Designing a minibinder against the UPF0102 protein E4H42_03400

The target is E4H42_03400, a UPF0102 family protein from Chromatiales; the sequence shown may be one domain of it.

Target sequence: MEYRRTGLVGQRAEQFAFGYLQKHGLRPIARNFHRRGGEIDLIMLDGECLTFIEVRYRASTAFGSASQTVDFHKQRKIIRTAALFVAQSRRYATHTMRFDIVAIEGSEELNVEWIKDAFRPNNSTL

Starting binder, 87 residues: EPFSGDTFSSKDVLSDEDASEILEYATNIWAFVDEVVEAKAKTPQTKQLSDNLTIEVSVDSEDGGDLEYKVKLTFKKSGKTLSFKVN

Modelled complex:
């Protein structure tokens, strides 16, 4: 009961996050964008901001300490994959960029925490 | 299927700095690509975008009389490259 079902639970959480963000005015660009060594759950526009979104799911009854943050290794994978997306996407080369986390908790009732600008590429020479 | 270049193997992932430079210089990357494509250059064209990042744009193929271009990004500090086709 306390265990997440792989794949199906993740797809439901992602679909819920997608609907939530659309209701908040974000426009979809891509879902499940994959490159070797990484993936991004959702890529959406928040106005003129190109937003890369990691969806996290936690069953409210399974763990008291399920992380709402994205660990360093996952952040690196997301940033790397975003760089590849931007390198291939002339259309979005001039957009500002943001990395968000959407944390979804629960089983029957889903609660959403949308953490805008949750992490950034480090050591930029801007 | 793999994105071209060695940087996509499990052993050759981009550093945080290299990935951040792509994100920082995305506008400059595409400005240079557009310049080369509009000029219909047939020889490799290069530009240093930062102390660490160099871009080369060259012809990938000439099928049907149209020039298809490819991009190679070189990261001096890591010695790695990232390549992709212009579509």
């Amino acid at each position: 009961m306390e265990y997440r079902r792989t794949g199906l639970v993740g797809q439901r959480a992602e679909q819920f996050a997608f609907g939530y963000l659309q209701k908040h005015g974000l426009r979809p660009i891509a879902r499940n964008f994959h490159r070797r060594g990484g993936e991004i759950d959702l890529i959406m526009l928040d106005g003129e901001c190109l937003t890369f979104i990691e969806v996290r799911y936690r069953a409210s009854t399974a763990f008291g300490s399920a992380s709402q943050t994205v660990d360093f290794h996952k952040q690196r994978k997301i940033i790397r994959t975003a760089a590849l997306f931007v390198a291939q996407s002339r259309r979005y080369a001039t957009h500002t960029m943001r990395f968000d986390i959407v944390a979804i908790e629960g089983s029957e009732e889903l609660n959403v925490e949308w953490i805008k600008d949750a992490f950034r590429p480090n050591n930029s020479t801007l | 299927e793999p994105f071209s270049g060695d940087t996509f193997s499990s052993k050759d992932v981009l550093s945080d700095e290299d990935a951040s430079e792509i994100l920082e210089y995305a506008t400059n990357i595409w400005a240079f690509v557009d310049e080369v494509v509009e000029a219909k250059a047939k020889t490799p064209q290069t530009k240093q975008l930062s102390d660490n990042l160099t871009i080369e744009v060259s012809v990938d193929s000439e099928d049907g009389g149209d020039l298809e271009y490819k991009v190679k990004l070189t990261f001096k500090k890591s010695g790695k490259t990232l390549s992709f086709k212009v579509n």

The site centers on a target helix spanning Arg76 to Gln88, with neighboring loops and strands. Nothing here has been made or tested: all structures and binding effects are computed. Every substitution is in the binder, and each variant is built from and compared with the current lead, initially the starting design.

1. Binder Ser15, in a loop, has no steady contact, while Ala19, in the first helix, grazes target Ile79, Arg80 and Ala83. If you tried p.Ser15Val with p.Ala19Met, what outcome for binding would you anticipate? Prediction: a large decline. No reliable complex emerges. Methionine may crowd the target helix, though either substitution could be responsible.

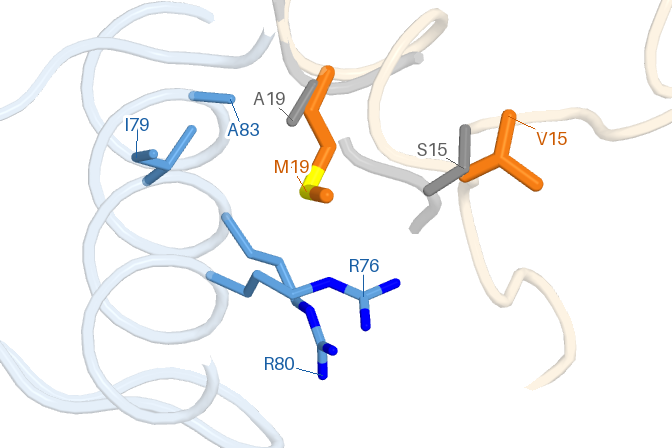
Substitutions p.Ala19Met and p.Ser15Val with target Arg76, Ile79, Arg80 and Ala83; close-ups show old side chains gray, new ones orange and target residues blue. Dashes in these pictures mark polar contacts in a single prediction; the text follows the consensus of the predictions, so the two can differ.

2. Binder Ala26, in the first helix, rests on target Ala93. Does p.Ala26Leu compromise recognition of the target? Prediction: no, recognition is essentially unaffected. Leucine adds target Val86, but binder Leu23 loses that residue and other contacts shift, so gains and losses may cancel. The current lead stays.

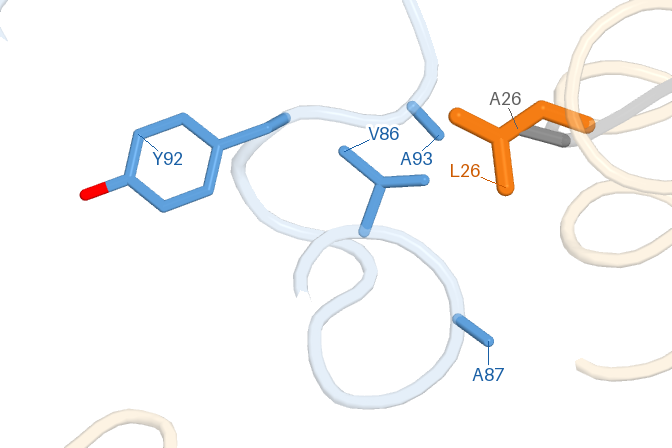
Substitution p.Ala26Leu with target Val86, Ala87, Tyr92 and Ala93.

3. Binder Leu23, on the same helix, nestles against target Ala83, Val86, Met97 and Pro121. True or false: p.Leu23Arg strengthens binding. Prediction: false; binding gets much weaker. The binder cannot be placed confidently, probably because burying a charge in this nonpolar pocket is costly.

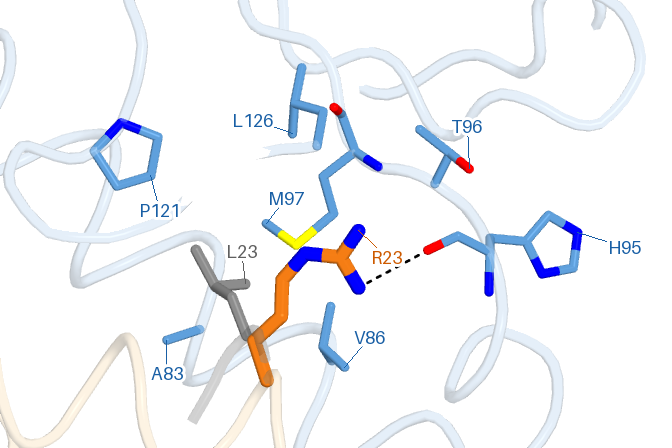
Substitution p.Leu23Arg with target Ala83, Val86, Met97 and Pro121.

4. Neighboring binder Ile22 leans on target Ala83. What would you anticipate from p.Ile22Val? Prediction: essentially no change. Valine touches target Ala83 and Ala87, suggesting that a smaller branched hydrophobe suffices. It is not carried forward.

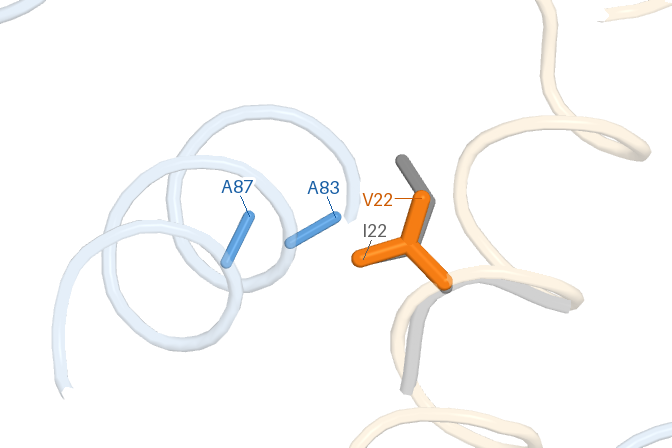
Substitution p.Ile22Val with target Ala83 and Ala87.

5. Binder Leu23 occupies the nonpolar pocket, while Glu24 only brushes target Thr125. Does p.Leu23Gln with p.Glu24Gly compromise recognition? Prediction: yes, severely. No dependable binding arrangement appears. Glutamine's polar amide may suit the pocket poorly, but this pair alone cannot assign blame.

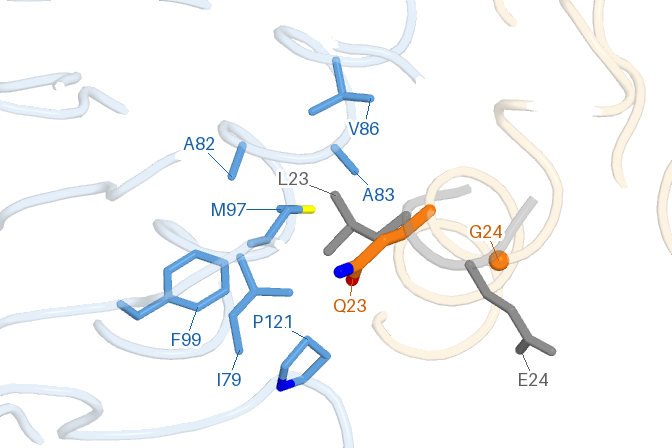
Substitutions p.Leu23Gln and p.Glu24Gly with target Ile79, Ala83, Val86, Met97 and Phe99.

6. Binder Phe8, in a loop, lies against target Arg36 and Leu84; helical Glu21 has no steady contact. True or false: p.Phe8Gln with p.Glu21Lys strengthens binding. Prediction: false; binding gets weaker. The binder's placement becomes uncertain. Losing the aromatic cover over target Leu84 is a plausible cause, though the charge reversal may contribute.

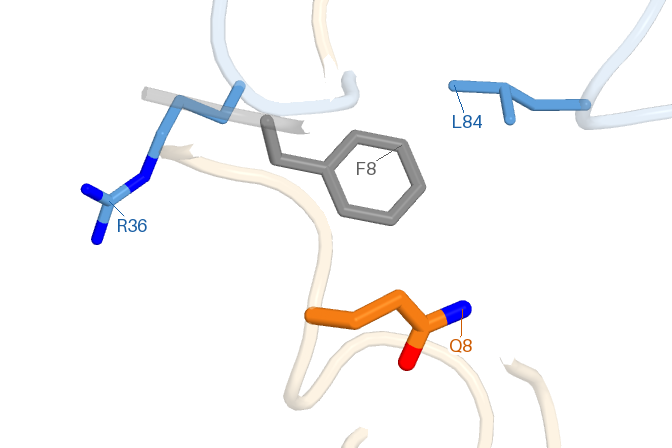
Substitution p.Phe8Gln, laid onto the earlier design's pose, with target Arg36 and Leu84.

7. Binder Glu24 lightly touches target Thr125. If you tried p.Glu24Gly alone, what would you anticipate? Prediction: an improvement. Glycine makes the same faint contact, so the contacts do not explain the gain. This variant becomes the current lead, and it points to glutamine as the problem in variant 5.

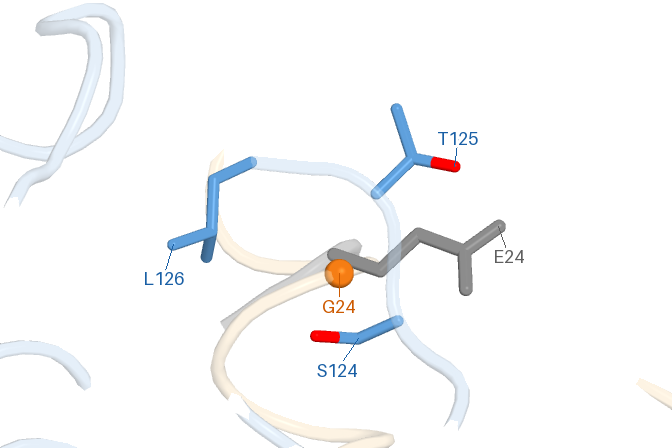
Substitution p.Glu24Gly with target Ser124, Thr125 and Leu126.

8. Binder Leu14, in the loop before the first helix, presses on target Arg80 and Leu84. Does p.Leu14Gln compromise recognition? Prediction: yes, recognition suffers. Glutamine only skims target Arg80, and binder Val13 loses its contact there. A hydrophobe probably holds this loop against target Leu84 and the arginine's aliphatic stem.

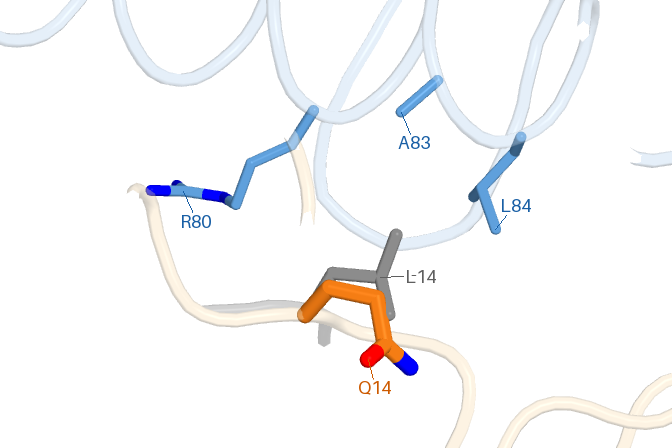
Substitution p.Leu14Gln with target Arg80, Ala83 and Leu84.

9. In the binder's N-terminal loop, Glu1 grazes target Arg91 and Asp6 rests on target Gln88. True or false: p.Glu1His with p.Asp6Phe strengthens binding. Prediction: false; binding is essentially unchanged. Histidine finds no steady partner. Phenylalanine reaches target Arg35, Leu84, Ala87 and Gln88, but binder Phe3 loses Gln88, perhaps offsetting the gain. Neither substitution is kept.

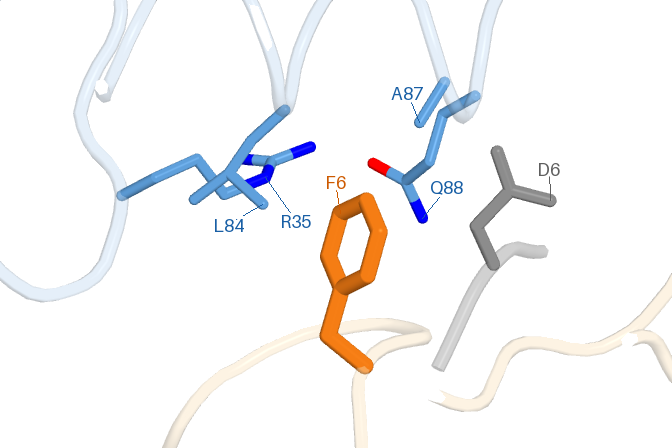
Substitution p.Asp6Phe, with the old binder laid onto the new pose, beside target Arg35, Leu84, Ala87 and Gln88.

10. Binder Val13, in a loop, contacts target Arg36 and Arg80, and Ala19 also sits against Arg80. What would you anticipate from p.Val13Asp with p.Ala19Ile? Prediction: a large decline. No convincing complex forms. As in variant 1, a bulkier residue 19 may not fit, although losing the valine's packing could also matter.

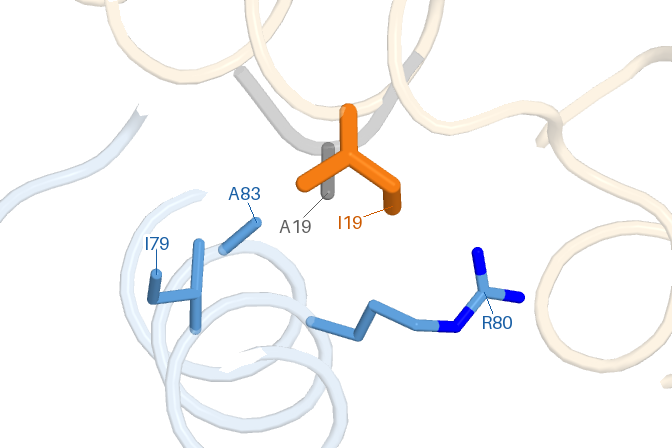
Substitution p.Ala19Ile with target Ile79, Arg80 and Ala83.

11. In the binder's first helix, Asp16 forms salt bridges with target Arg76 and Arg80, while Val37 has no steady contact. Does p.Asp16Ser with p.Val37Leu compromise recognition? Prediction: yes, recognition is impaired. Serine still touches target Arg76 but loses both bridges, and leucine finds no partner. The missing negative charge is the likelier cause, though it is not isolated.

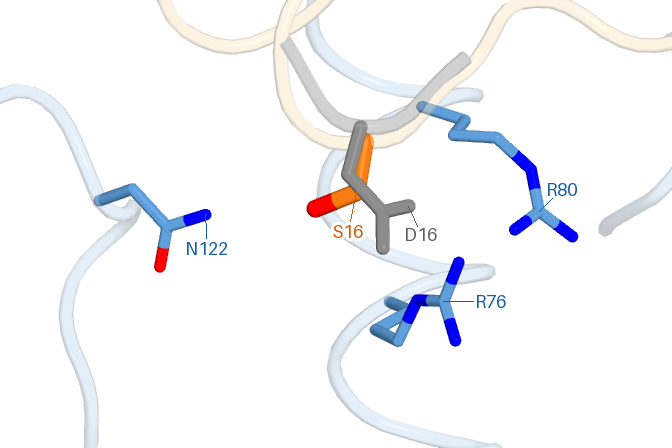
Substitution p.Asp16Ser with target Arg76, Arg80 and Asn122.

12. Binder Ser20 skims the target loop from Pro121 to Ser124, and Ile22 meets target Ala83 and Ala87. True or false: p.Ser20His with p.Ile22Ser strengthens binding. Prediction: false; binding gets weaker. Histidine hydrogen-bonds to the target Asn122 backbone and contacts Asn123, but serine hardly reaches the two alanines. Since valine is tolerated at 22, lost hydrophobic packing may outweigh the new bond.

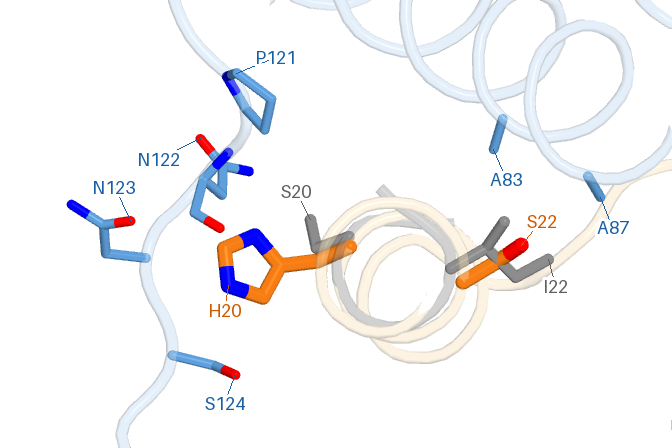
Substitutions p.Ser20His and p.Ile22Ser with target Ala83, Ala87, Asn122 and Asn123.

13. Binder Thr27, in the first helix, hydrogen-bonds to the target Ala93 backbone; Glu68, in the third strand, has no steady contact. What would you anticipate from p.Thr27Ser with p.Glu68Lys? Prediction: an improvement. Serine bonds to target Ala93 backbone to backbone, and lysine has no steady partner. These contacts neither explain the gain nor single out a substitution. Both join the current lead.

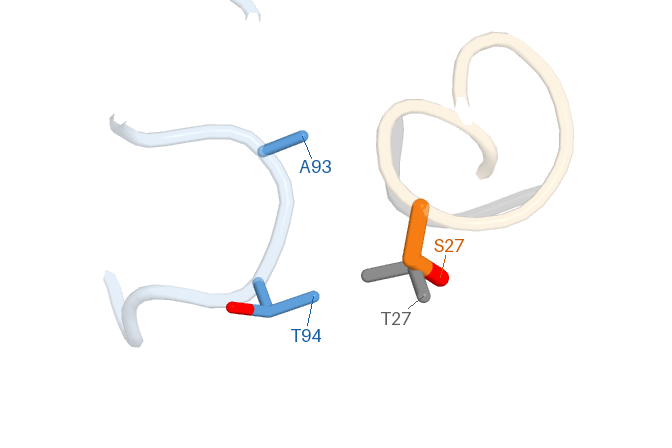
Substitution p.Thr27Ser with target Ala93 and Thr94.

14. Binder Ser15 now brushes target Arg80, and Leu23 contacts target Ala83, Val86 and Met97. Does p.Ser15Glu with p.Leu23Tyr compromise recognition? Prediction: no, recognition improves. Glutamate still only brushes target Arg80. Tyrosine keeps leucine's contacts, adds target Ile79, Ala82, Phe99, Pro121 and Leu126, and hydrogen-bonds to the Ile79 and Ala83 backbones. Unlike arginine or glutamine, it offers a broad nonpolar ring, which plausibly fills the pocket while its hydroxyl finds partners. Glutamate's share cannot be separated, and both enter the current lead.

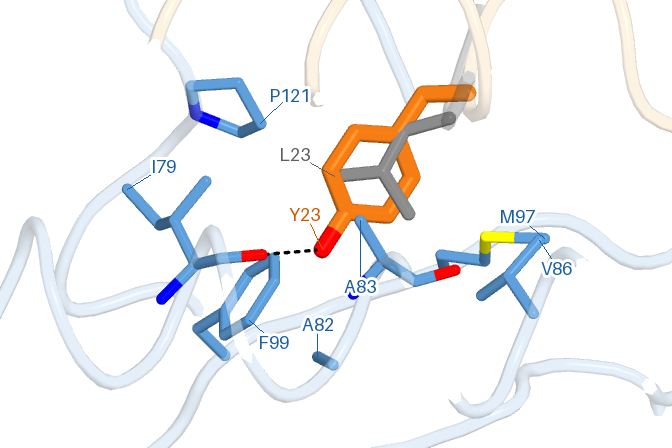
Substitution p.Leu23Tyr with target Ile79, Ala82, Ala83, Val86, Met97, Phe99 and Pro121.

15. Binder Trp30, in the first helix, hydrogen-bonds to the target Ala87 backbone and lies against Gln88, Arg90 and Ala93. Binder Phe84, in the fourth strand, covers target Ala87 and Gln88. True or false: p.Trp30Tyr with p.Phe84Trp strengthens binding. Prediction: false; binding gets weaker. Tyrosine keeps the bond but trades target Gln88 for Ser89, while tryptophan retains phenylalanine's partners. Such similar contacts leave the cause unclear; either ring may fit less well.

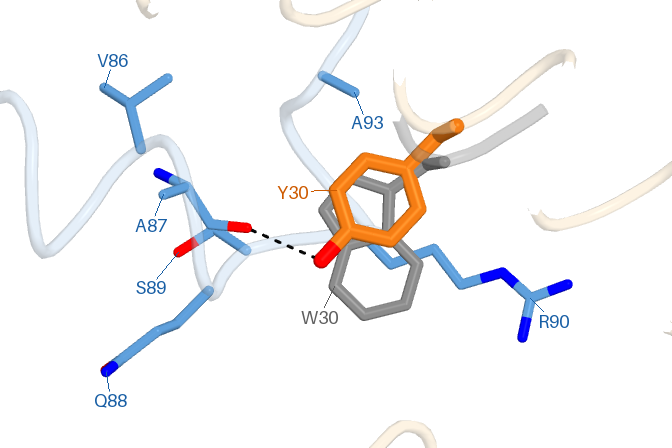
Substitution p.Trp30Tyr with target Ala87, Gln88, Ser89, Arg90 and Ala93.

16. Binder Lys11, in a loop, grazes target Arg36. What would you anticipate from p.Lys11Arg? Prediction: essentially no change. Arginine makes no steady contact, suggesting that this position is peripheral. The current lead stays.

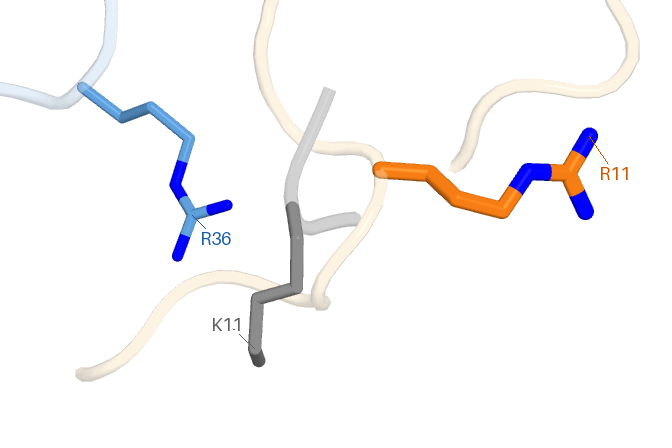
Substitution p.Lys11Arg with target Arg36.

17. Binder Phe84 lies over target Ala87 and Gln88. Does p.Phe84Leu compromise recognition? Prediction: yes, recognition is weakened. Leucine keeps only target Gln88, and binder Asp6 and Val13 also lose contacts. A flat ring probably spans this patch better.

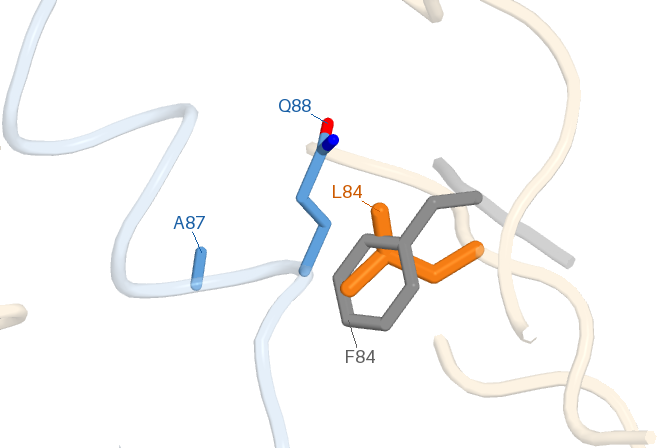
Substitution p.Phe84Leu with target Ala87 and Gln88.

18. Binder Phe3, near the N-terminus, sits against target Phe33, Phe85 and Gln88, while helical Asp34 forms a salt bridge with target Arg90. True or false: p.Phe3Gln with p.Asp34Tyr strengthens binding. Prediction: false; binding gets much weaker. Neither new residue holds a steady contact, though binder Asn87 gains a backbone hydrogen bond to target Arg90. Losing the aromatic cluster, the salt bridge or both probably explains the decline.

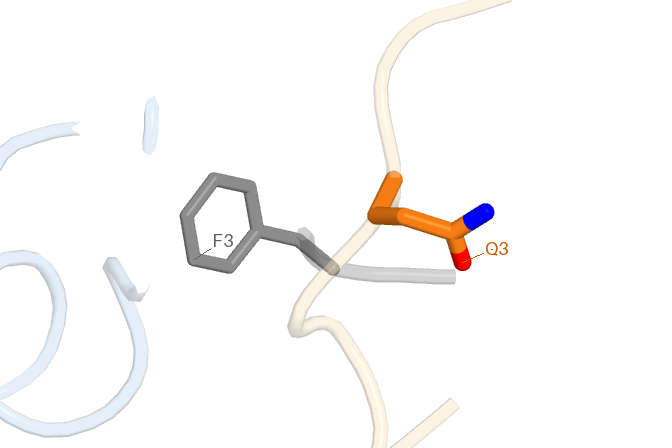
Substitution p.Phe3Gln, with the old binder laid onto the new pose and no target residue close enough to draw.

The best design is variant 14, carrying p.Ser15Glu, p.Leu23Tyr, p.Glu24Gly, p.Thr27Ser and p.Glu68Lys. It is predicted to bind far better than the starting design, with a confidently modelled interface.

Final sequence: EPFSGDTFSSKDVLEDEDASEIYGYASNIWAFVDEVVEAKAKTPQTKQLSDNLTIEVSVDSEDGGDLKYKVKLTFKKSGKTLSFKVN

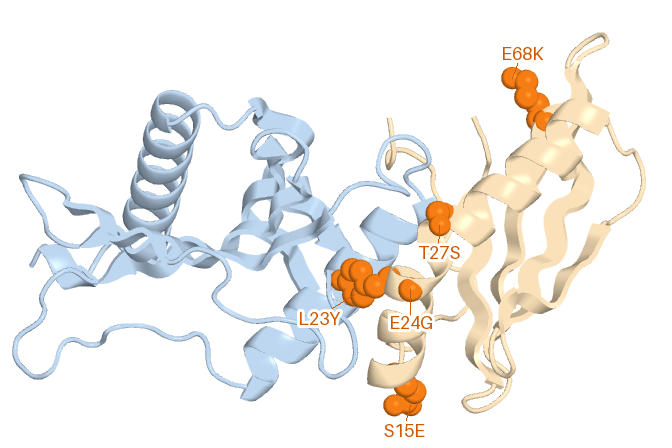
The final complex, with the target pale blue, the binder pale orange and side chains that differ from the start as orange spheres.

For this target, the predictions favor hydrophobic coverage of the site's helix, flanked by acidic residues. Binder position 23 suits tyrosine, which fills the pocket around target Ala83, Val86, Met97 and Phe99 and bonds to its backbone. Position 14 favors leucine against target Arg80 and Leu84, position 22 a branched hydrophobe, and position 84 phenylalanine over target Ala87 and Gln88. Glycine is preferred to glutamate at 24, for reasons the contacts leave open.

Evidence from paired substitutions also supports keeping binder Phe3, Phe8 and Trp30, a small residue at 19, and aspartates at 16 and 34, facing target Arg76 and Arg80 at one end and Arg90 at the other. The predictions argue against arginine or glutamine at 23, polar replacements for the contacting hydrophobes, and probably bulk at 19. Extra contacts at 6 or 26 bring no predicted gain when others are lost in exchange.